The site on the YjcQ protein of Enterococcus malodoratus poses a mixed chemical problem: exposed hydrophobic side chains lie among charged ones, spread over helices and loops. A binder has to cover the greasy surface while leaving the charges either paired or in water. The binder here is a nanobody (VHH). Every structure and every effect on binding below is computed, not measured.

Target sequence: MNYFNIYKLILDTINNSRPSNFQELLDLIDSSDEVSQIRKDLGDRSSIDFLQEITANLIEDGLVKGRTTGYMDGTLFDIEGLSTSGYLYLEQTKKVGVWDKIKKYAIEEGLEPTPKNISKLIARVAWD

Starting nanobody: EVQLVESGGGLVQAGGSLRLSCVASGISLSILFLAWYRQPPGNERDWVATIIGNRTYYADSVKGRFTVSRDNAKNTLYLQMNSLEPEDTATYYCWDRLWDIWGQGTLVTVSS

Co-folded model of the target and the binder:
């Protein structure tokens, strides 16, 4: 199971189940194999922060409609659904060879696999 | 072809140190999401440590004793293991989470 599976899971879940905030999103995905593996790879606390960062980057890069509000002790999410860019990315993931294309772009740009860099890569793939 | 090859395992007494290497070929290490896992004899693989870009993460059982680092010039990830305990006995694997590539493993045995 590769790292991009968590991005697809989050976008699919927002599209299909319409969570309105991060806790509702987490409740929907926390039992998944993808989240289980992230918890193993980062530890429980760091995995929650990582999932929040992924979701925030998807909003910032325009795949998810919503807002984030920063507080001293956390981030409040208002999740409204997928944008056109989000839908287009999910359509791209159905195409044969999409993962080879994504790998090619990552290699060409020399991108470290941080949530910020992956979100921008996904936004690029959506409009290709 | 992308490959990960671990080395540096061996026999060490409790309290000793070892440094494991994971050499990547066919791809730059800097764009990988890398984790160290270990499989104790007769048990499941356990997470040890992860590196993503400049971020490092450690399992509670190894925090403070193990350190991940990388050398981009050698395309190599390291796991420095200090204050080794018999419970650290395992085959150690590096795993790339972005392309889902495993190495073959290197055996570490820590004697009492």
């Amino acid at each position: 199971m590769n790292y991009f599976n968590i991005y697809k899971l989050i976008l699919d879940t927002i599209n299909n189940s319409r969570p309105s905030n991060f806790q509702e999103l987490l409740d929907l995905i926390d039992s998944s194999d993808e989240v289980s593996q992230i918890r193993k790879d980062l530890g429980d606390r760091s995995s929650i922060d990582f999932l929040q960062e992924i979701t925030a980057n998807l909003i910032e890069d325009g795949l998810v409609k919503g807002r984030t509000t920063g507080y001293m002790d956390g981030t409040l999410f208002d999740i409204e659904g997928l944008s056109t860019s989000g839908y287009l990315y999910l359509e791209q993931t159905k195409k044969v060879g999409v993962w080879d294309k994504i790998k090619k772009y990552a290699i060409e740009e020399g991108l470290e696999p941080t949530p910020k860099n992956i979100s921008k890569l996904i936004a690029r793939v959506a409009w290709d | 072809e992308v490959q990960l090859v671990e080395s540096g395992g061996g026999l060490v007494q409790a309290g000793g140190s070892l440094r494991l290497s994971c050499v990547a070929s066919g791809i730059s290490l800097s764009i990988l999401f890398l984790a160290w896992y270990r499989q104790p004899p007769g048990n499941e693989r356990d997470w040890v440590a992860t590196i993503i870009g400049n971020r490092t993460y450690y399992a509670d059982s190894v925090k403070g004793r193990f350190t991940v680092s990388r050398d981009n010039a050698k395309n190599t990830l390291y796991l420095q293991m200090n204050s080794l305990e018999p419970e650290d006995t395992a085959t150690y694997y590096c795993w790339d989470r972005l392309w889902d590539i495993w190495g073959q493993g290197t055996l570490v045995t820590v004697s009492s």

Numbering is sequential along each chain, with no antibody scheme. Edits are always to the binder, and the starting design is the first running best.

## Candidate 1: I31V

The I31V variant is predicted to bind about as strongly as the start. In CDR1, I31 lies against target I107, G110 and L111, and the shorter valine keeps all but I107. That contact seems to matter little here, and the edit is not kept.

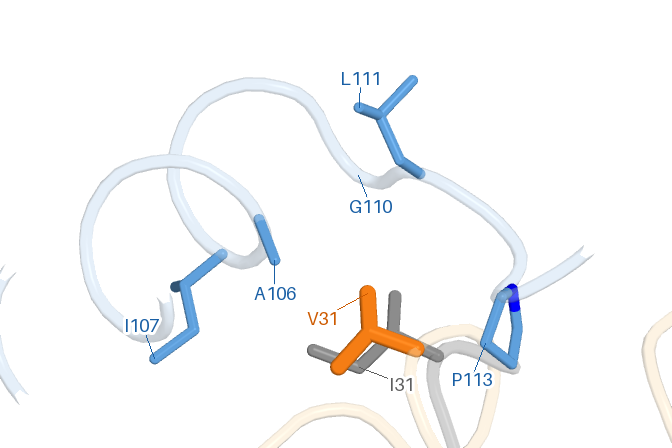
I31V near target I107, G110 and L111, with the old side chain gray, the new one orange and target residues blue. In every panel, a dashed line is a polar contact in that particular model; some don't hold up in repeat predictions, and the text doesn't count them.

## Candidate 2: I31K, R97Y

Due to I31K and R97Y, the predicted interaction is severely undermined, and no reliable pose emerges. Lysine puts a charge on a nonpolar patch, while tyrosine cannot reproduce the salt bridge from R97, in CDR3, to target D41. Either could be responsible.

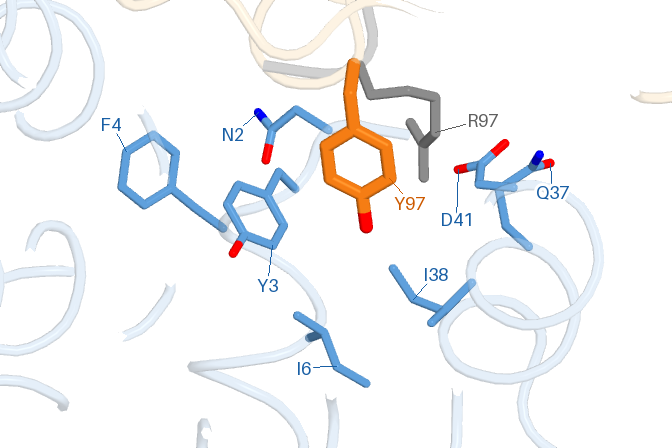
R97Y laid onto the earlier pose, near target Y3, Q37 and D41.

## Candidate 3: L32D, N54K

Here L32D and N54K are evaluated, and the result is predicted to be a far looser binder than the running best, with no dependable placement. L32 (CDR1) only grazes target P113, and N54 (CDR2) target E112. Such light contacts do not explain the loss, though the new charges might disturb the loops.

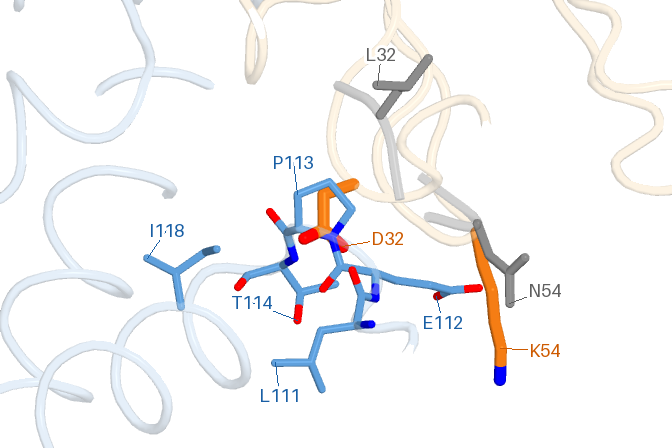
L32D and N54K laid onto the earlier pose, near target E112 and P113.

## Candidate 4: G53L, D100E

With G53L and D100E, the modelled interaction is greatly weakened and the pose is uncertain. Leucine adds bulk where G53, in CDR2, skims target E112 and P113. Glutamate lengthens a CDR3 side chain that hydrogen-bonds to the backbone of target M1. The two effects cannot be separated.

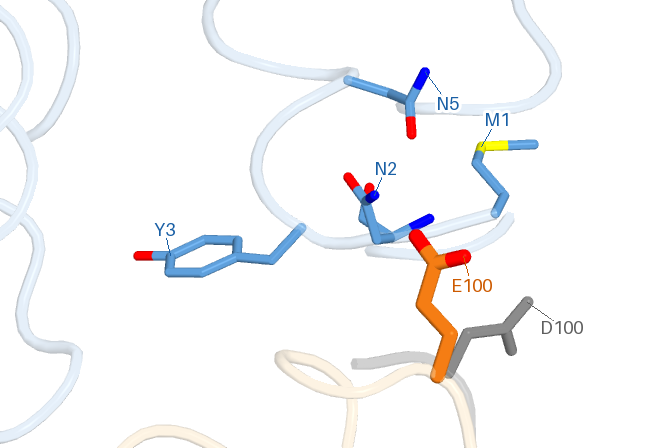
D100E laid onto the earlier pose, near target M1, N2 and Y3.

## Candidate 5: S30K

The S30K variant is expected to bind much less strongly, and it cannot be placed with confidence. S30, in CDR1, only brushes target E112 and P113. A lysine near a glutamate looks chemically reasonable, so the contacts leave this result unexplained.

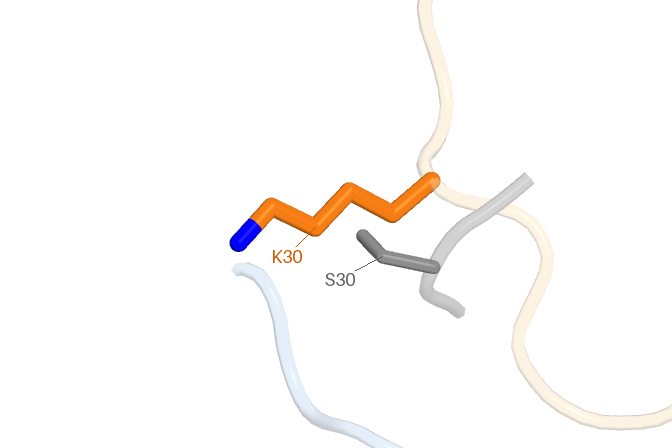
S30K laid onto the earlier pose, with no target residue close enough to draw.

## Candidate 6: F33T, R55E

The pair F33T and R55E gives a far looser predicted binder, without a settled pose. Threonine removes the CDR1 ring resting on target Y3 and P113. Glutamate turns a CDR2 salt bridge with target E53 into a likely repulsion. Both are plausible costs.

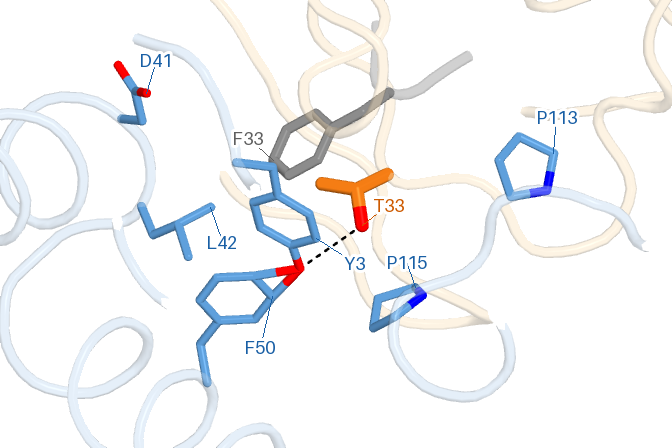
F33T near target Y3, L42, F50 and P113.

## Candidate 7: T50K, R55L

Due to T50K and R55L, the computed interaction is badly undermined, leaving no trustworthy pose. T50, in CDR2, hydrogen-bonds to the backbone of target D41 and touches target L42, a spot that may be too tight for lysine. Leucine at 55 gives up the salt bridge to target E53.

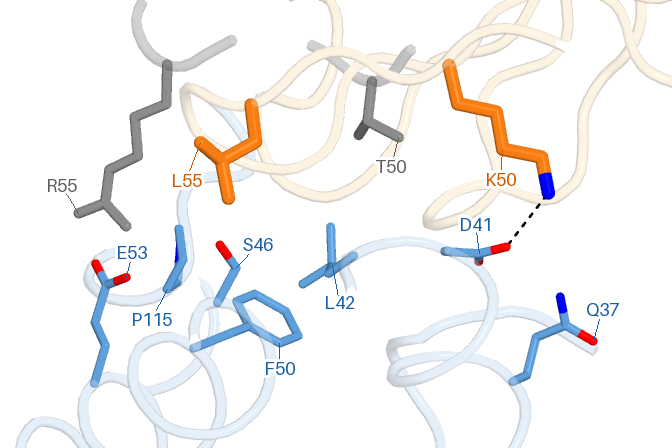
T50K and R55L near target D41, L42 and E53.

## Candidate 8: G53S

The G53S variant is predicted to bind more strongly. Where glycine only skims the target loop, serine sits against target E112 and hydrogen-bonds to it. A small hydroxyl seems well suited to meeting this carboxylate without crowding it. The candidate becomes the running best.

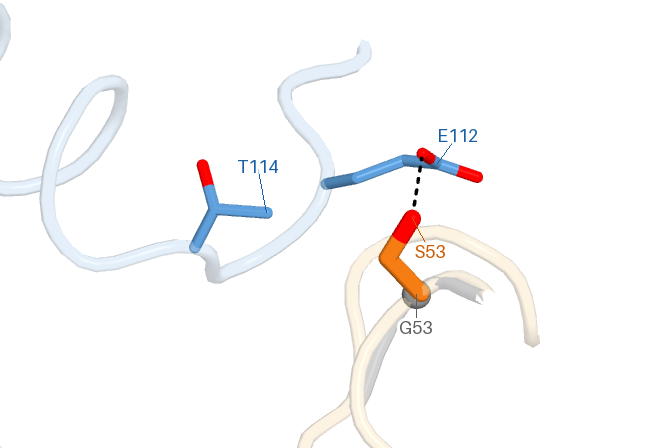
G53S near target E112 and T114.

## Candidate 9: Y57F

With Y57F under evaluation, the prediction is a much looser binder than the running best, with no reliable placement. Y57, in CDR2, lies on target L42 and S46. The edit removes only a hydroxyl with no identified hydrogen bond to the target, so the contacts do not account for the drop.

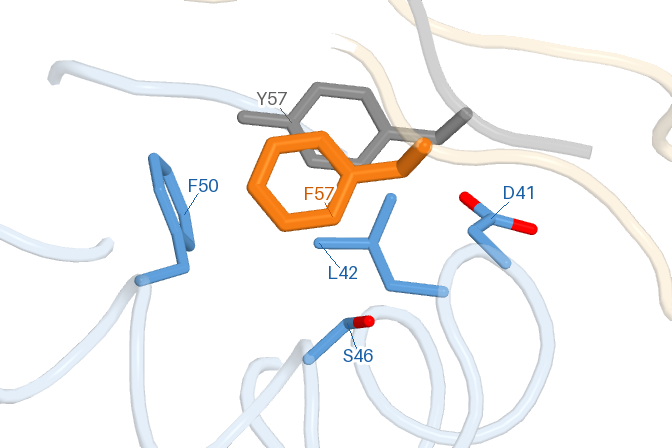
Y57F near target L42 and S46.

## Candidate 10: S30Y

Due to S30Y, the predicted interaction is sharply weakened. Serine lightly touches target L111, E112 and P113, whereas tyrosine grazes only E112. The ring gains no real packing, though that hardly explains so large a loss.

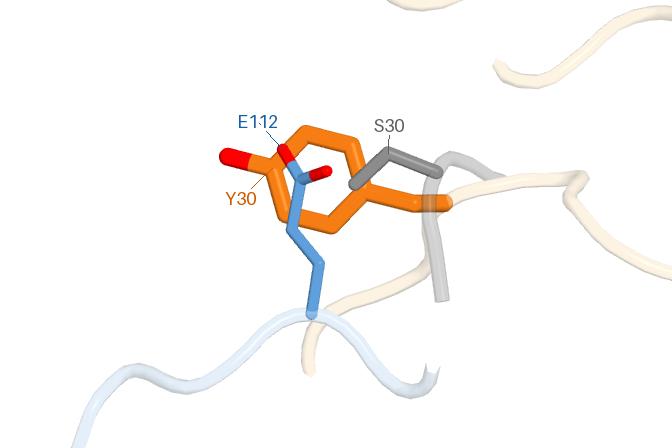
S30Y near target E112.

## Candidate 11: S53G, L98W

The variant with S53G and L98W is expected to bind far less strongly. Glycine forfeits the hydrogen bond to target E112. In CDR3, tryptophan keeps leucine's contacts with target Y3, F4 and P113 and adds target Y7, F50 and I54, but the pose shifts. Binder I31 leaves target I107, and framework Y37 trades its hydrogen bonds to target Q37 and D41 for one to the D41 backbone. The larger ring may gain local contact at the expense of the overall fit.

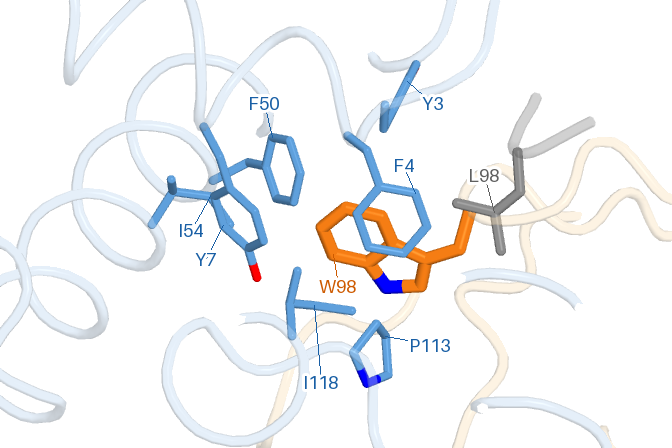
L98W near target Y3, F4, Y7, F50 and I54.

## Candidate 12: S30K, I52L

Together, S30K and I52L yield a tighter predicted binder than the running best. K30 now rests against target E112. In CDR2, L52 keeps isoleucine's contacts with target F50 and P113 and adds T114. Binder F33 gains target L42, while binder W99 loses target A106.

Leucine's different branching may fit better. However, S30K alone fared badly before S53 was present, so its effect may depend on its surroundings, and neither edit can take the credit. Both are carried forward.

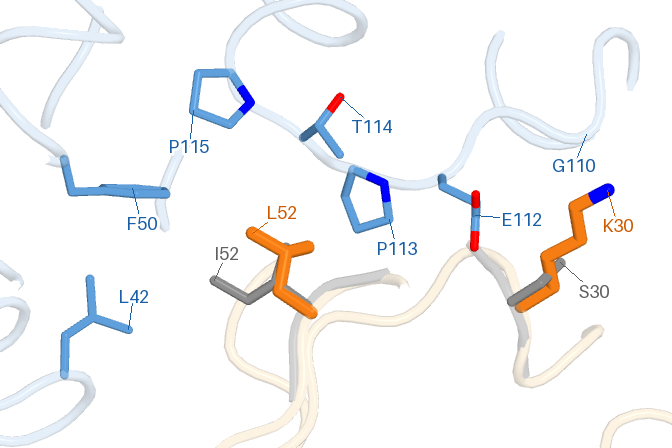
I52L and S30K near target F50, E112, P113 and T114.

## Candidate 13: F33E, L98I

Due to F33E and L98I, the modelled interaction is heavily undermined, and the pose becomes unreliable. Glutamate replaces a ring now nestled among target Y3, L42 and F50, where burying a charge should be costly. Isoleucine may also fit less well than L98 against target Y3, F4 and P113.

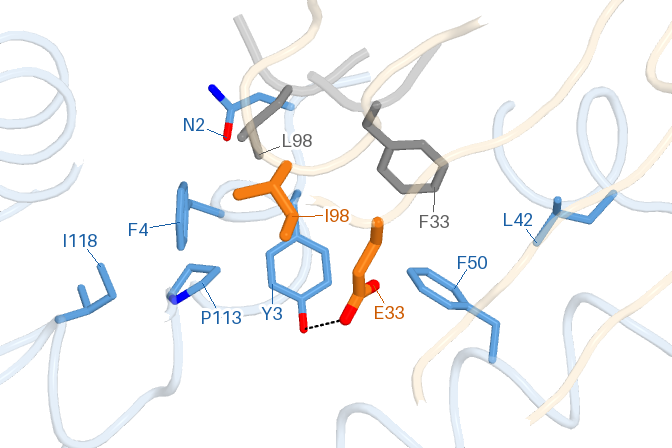
L98I and F33E near target Y3, F4, L42 and F50.

## Candidate 14: I31R, Y57N

The variant with I31R and Y57N is predicted to bind much less strongly, with no convincing pose. Arginine brings charge to the patch around target I107 and L111, and asparagine removes the ring covering target L42. Both trade hydrophobic contact for polarity, and either may be at fault.

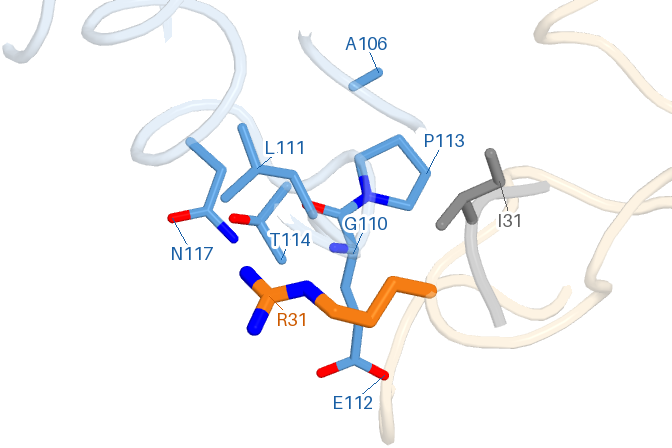
I31R laid onto the earlier pose, near target G110, L111 and E112.

## Candidate 15: I27V, Y57F

Evaluated together, I27V and Y57F give a binder predicted to be tighter than the running best. In CDR1, I27 has no stable target contact, but V27 reaches target I107, perhaps because the loop settles differently. F57 covers target L42 and S46 as tyrosine did. Binder S53 loses its packing against target E112 but keeps the hydrogen bond.

Y57F alone fared badly on an earlier background, so valine is a tempting explanation, but it is never tested by itself. Both edits are kept.

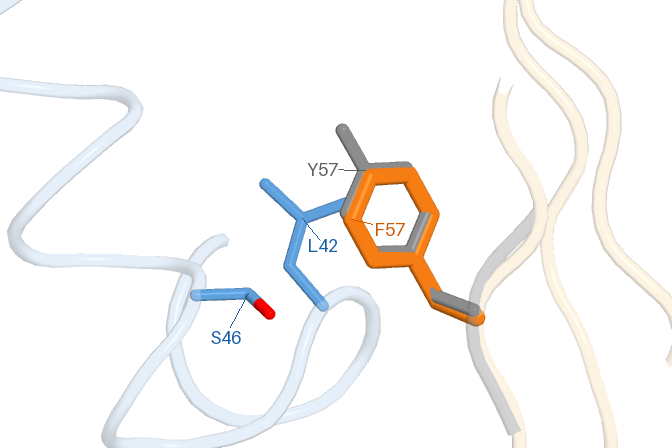
Y57F near target L42 and S46.

## Candidate 16: K30S, W99N

With K30S and W99N, the computed interaction is greatly weakened. Position 30 only skims target E112 and P113, before and after. In CDR3, W99 lies across target K103 and I107, whereas asparagine just hydrogen-bonds to K103, which binder L98 now also touches. Losing the broad ring is the likelier cause, though it is not isolated.

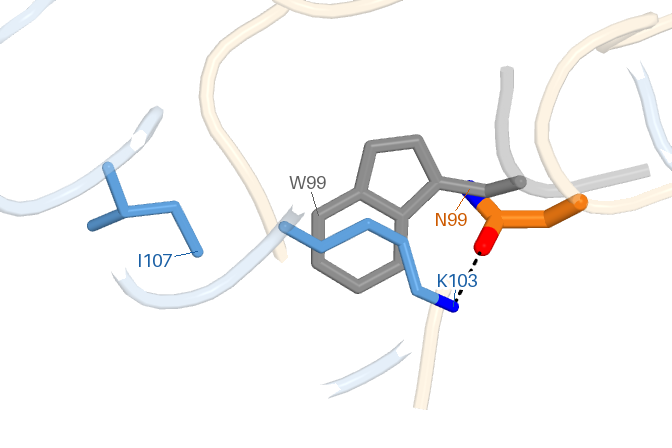
W99N near target K103 and I107.

## Candidate 17: R97F, L98M

The variant with R97F and L98M is expected to bind far less strongly, and its placement is uncertain. R97 now contacts target Y3, Q37 and I38, hydrogen-bonds to the Q37 backbone and pairs with target D41. Phenylalanine can make neither polar bond, and flexible methionine may cover target Y3 and F4 less snugly than leucine.

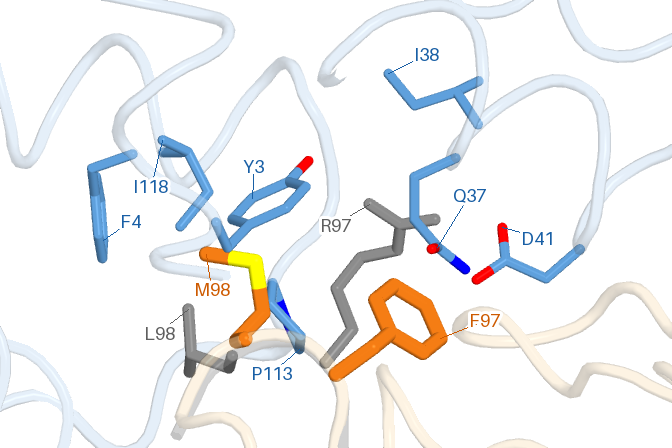
R97F and L98M laid onto the earlier pose, near target Y3, F4, Q37 and D41.

## Candidate 18: S53L

Evaluated on its own, S53L gives a much looser predicted binder than the running best, with no credible pose. Leucine cannot hydrogen-bond to target E112. Since glycine is tolerated here in the starting design, crowding probably adds to the loss.

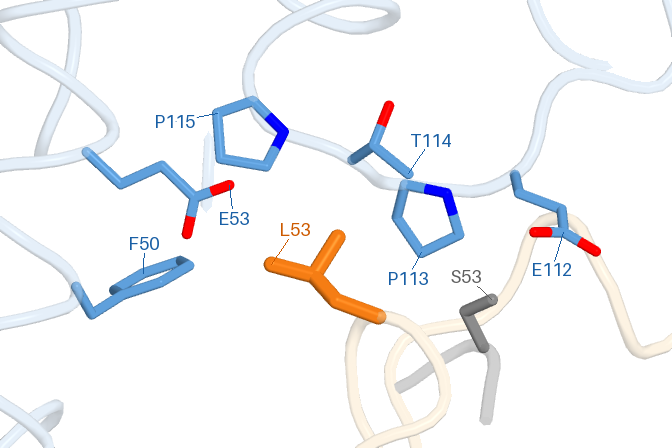
S53L near target E112, P113 and T114.

## What this target wants

The best design is candidate 15, which carries I27V, S30K, I52L, G53S and Y57F. It is predicted to bind far better than the start, with a confidently modelled interface.

Final sequence: EVQLVESGGGLVQAGGSLRLSCVASGVSLKILFLAWYRQPPGNERDWVATILSNRTFYADSVKGRFTVSRDNAKNTLYLQMNSLEPEDTATYYCWDRLWDIWGQGTLVTVSS

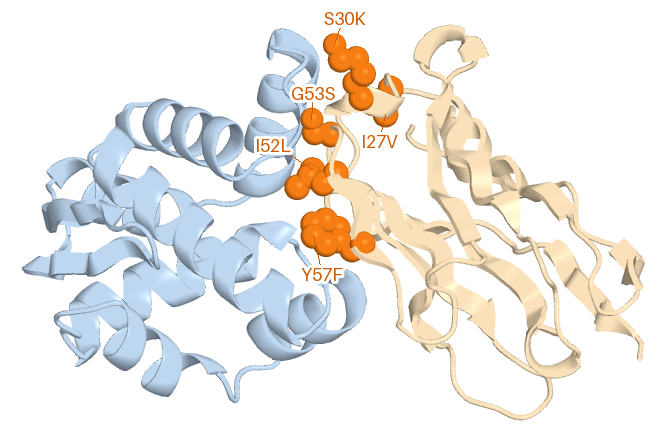
The final complex, with the target pale blue, the binder pale orange and the side chains that differ from the start as orange spheres.

The predictions favor hydrophobic cover over the target's nonpolar surface. Binder F33, L52 and L98 share the patch formed by target Y3, F4, L42, F50 and P113. Aliphatic side chains at binder 27 and 31 meet target I107 and L111, while aromatic rings at binder 47, 57 and 99 cover target L42, S46 and K103.

They also favor partners for the target's acids: binder R97 for target D41, binder R55 for target E53, and binder R70 and S53 for target E112. The small hydroxyl at 53 is the only gain isolated to one edit. Binder Y37, W47, T50 and D100 add hydrogen bonds to target Q37 and the backbones of target D41 and M1.

The predictions disfavor charge at binder 31 or 33, bulk at 53 or 98, tyrosine at 30, and loss of R55, R97 or W99, though most of this evidence comes from paired edits. K30 and F57 are favored only in the combinations seen here, since each fares badly when introduced alone.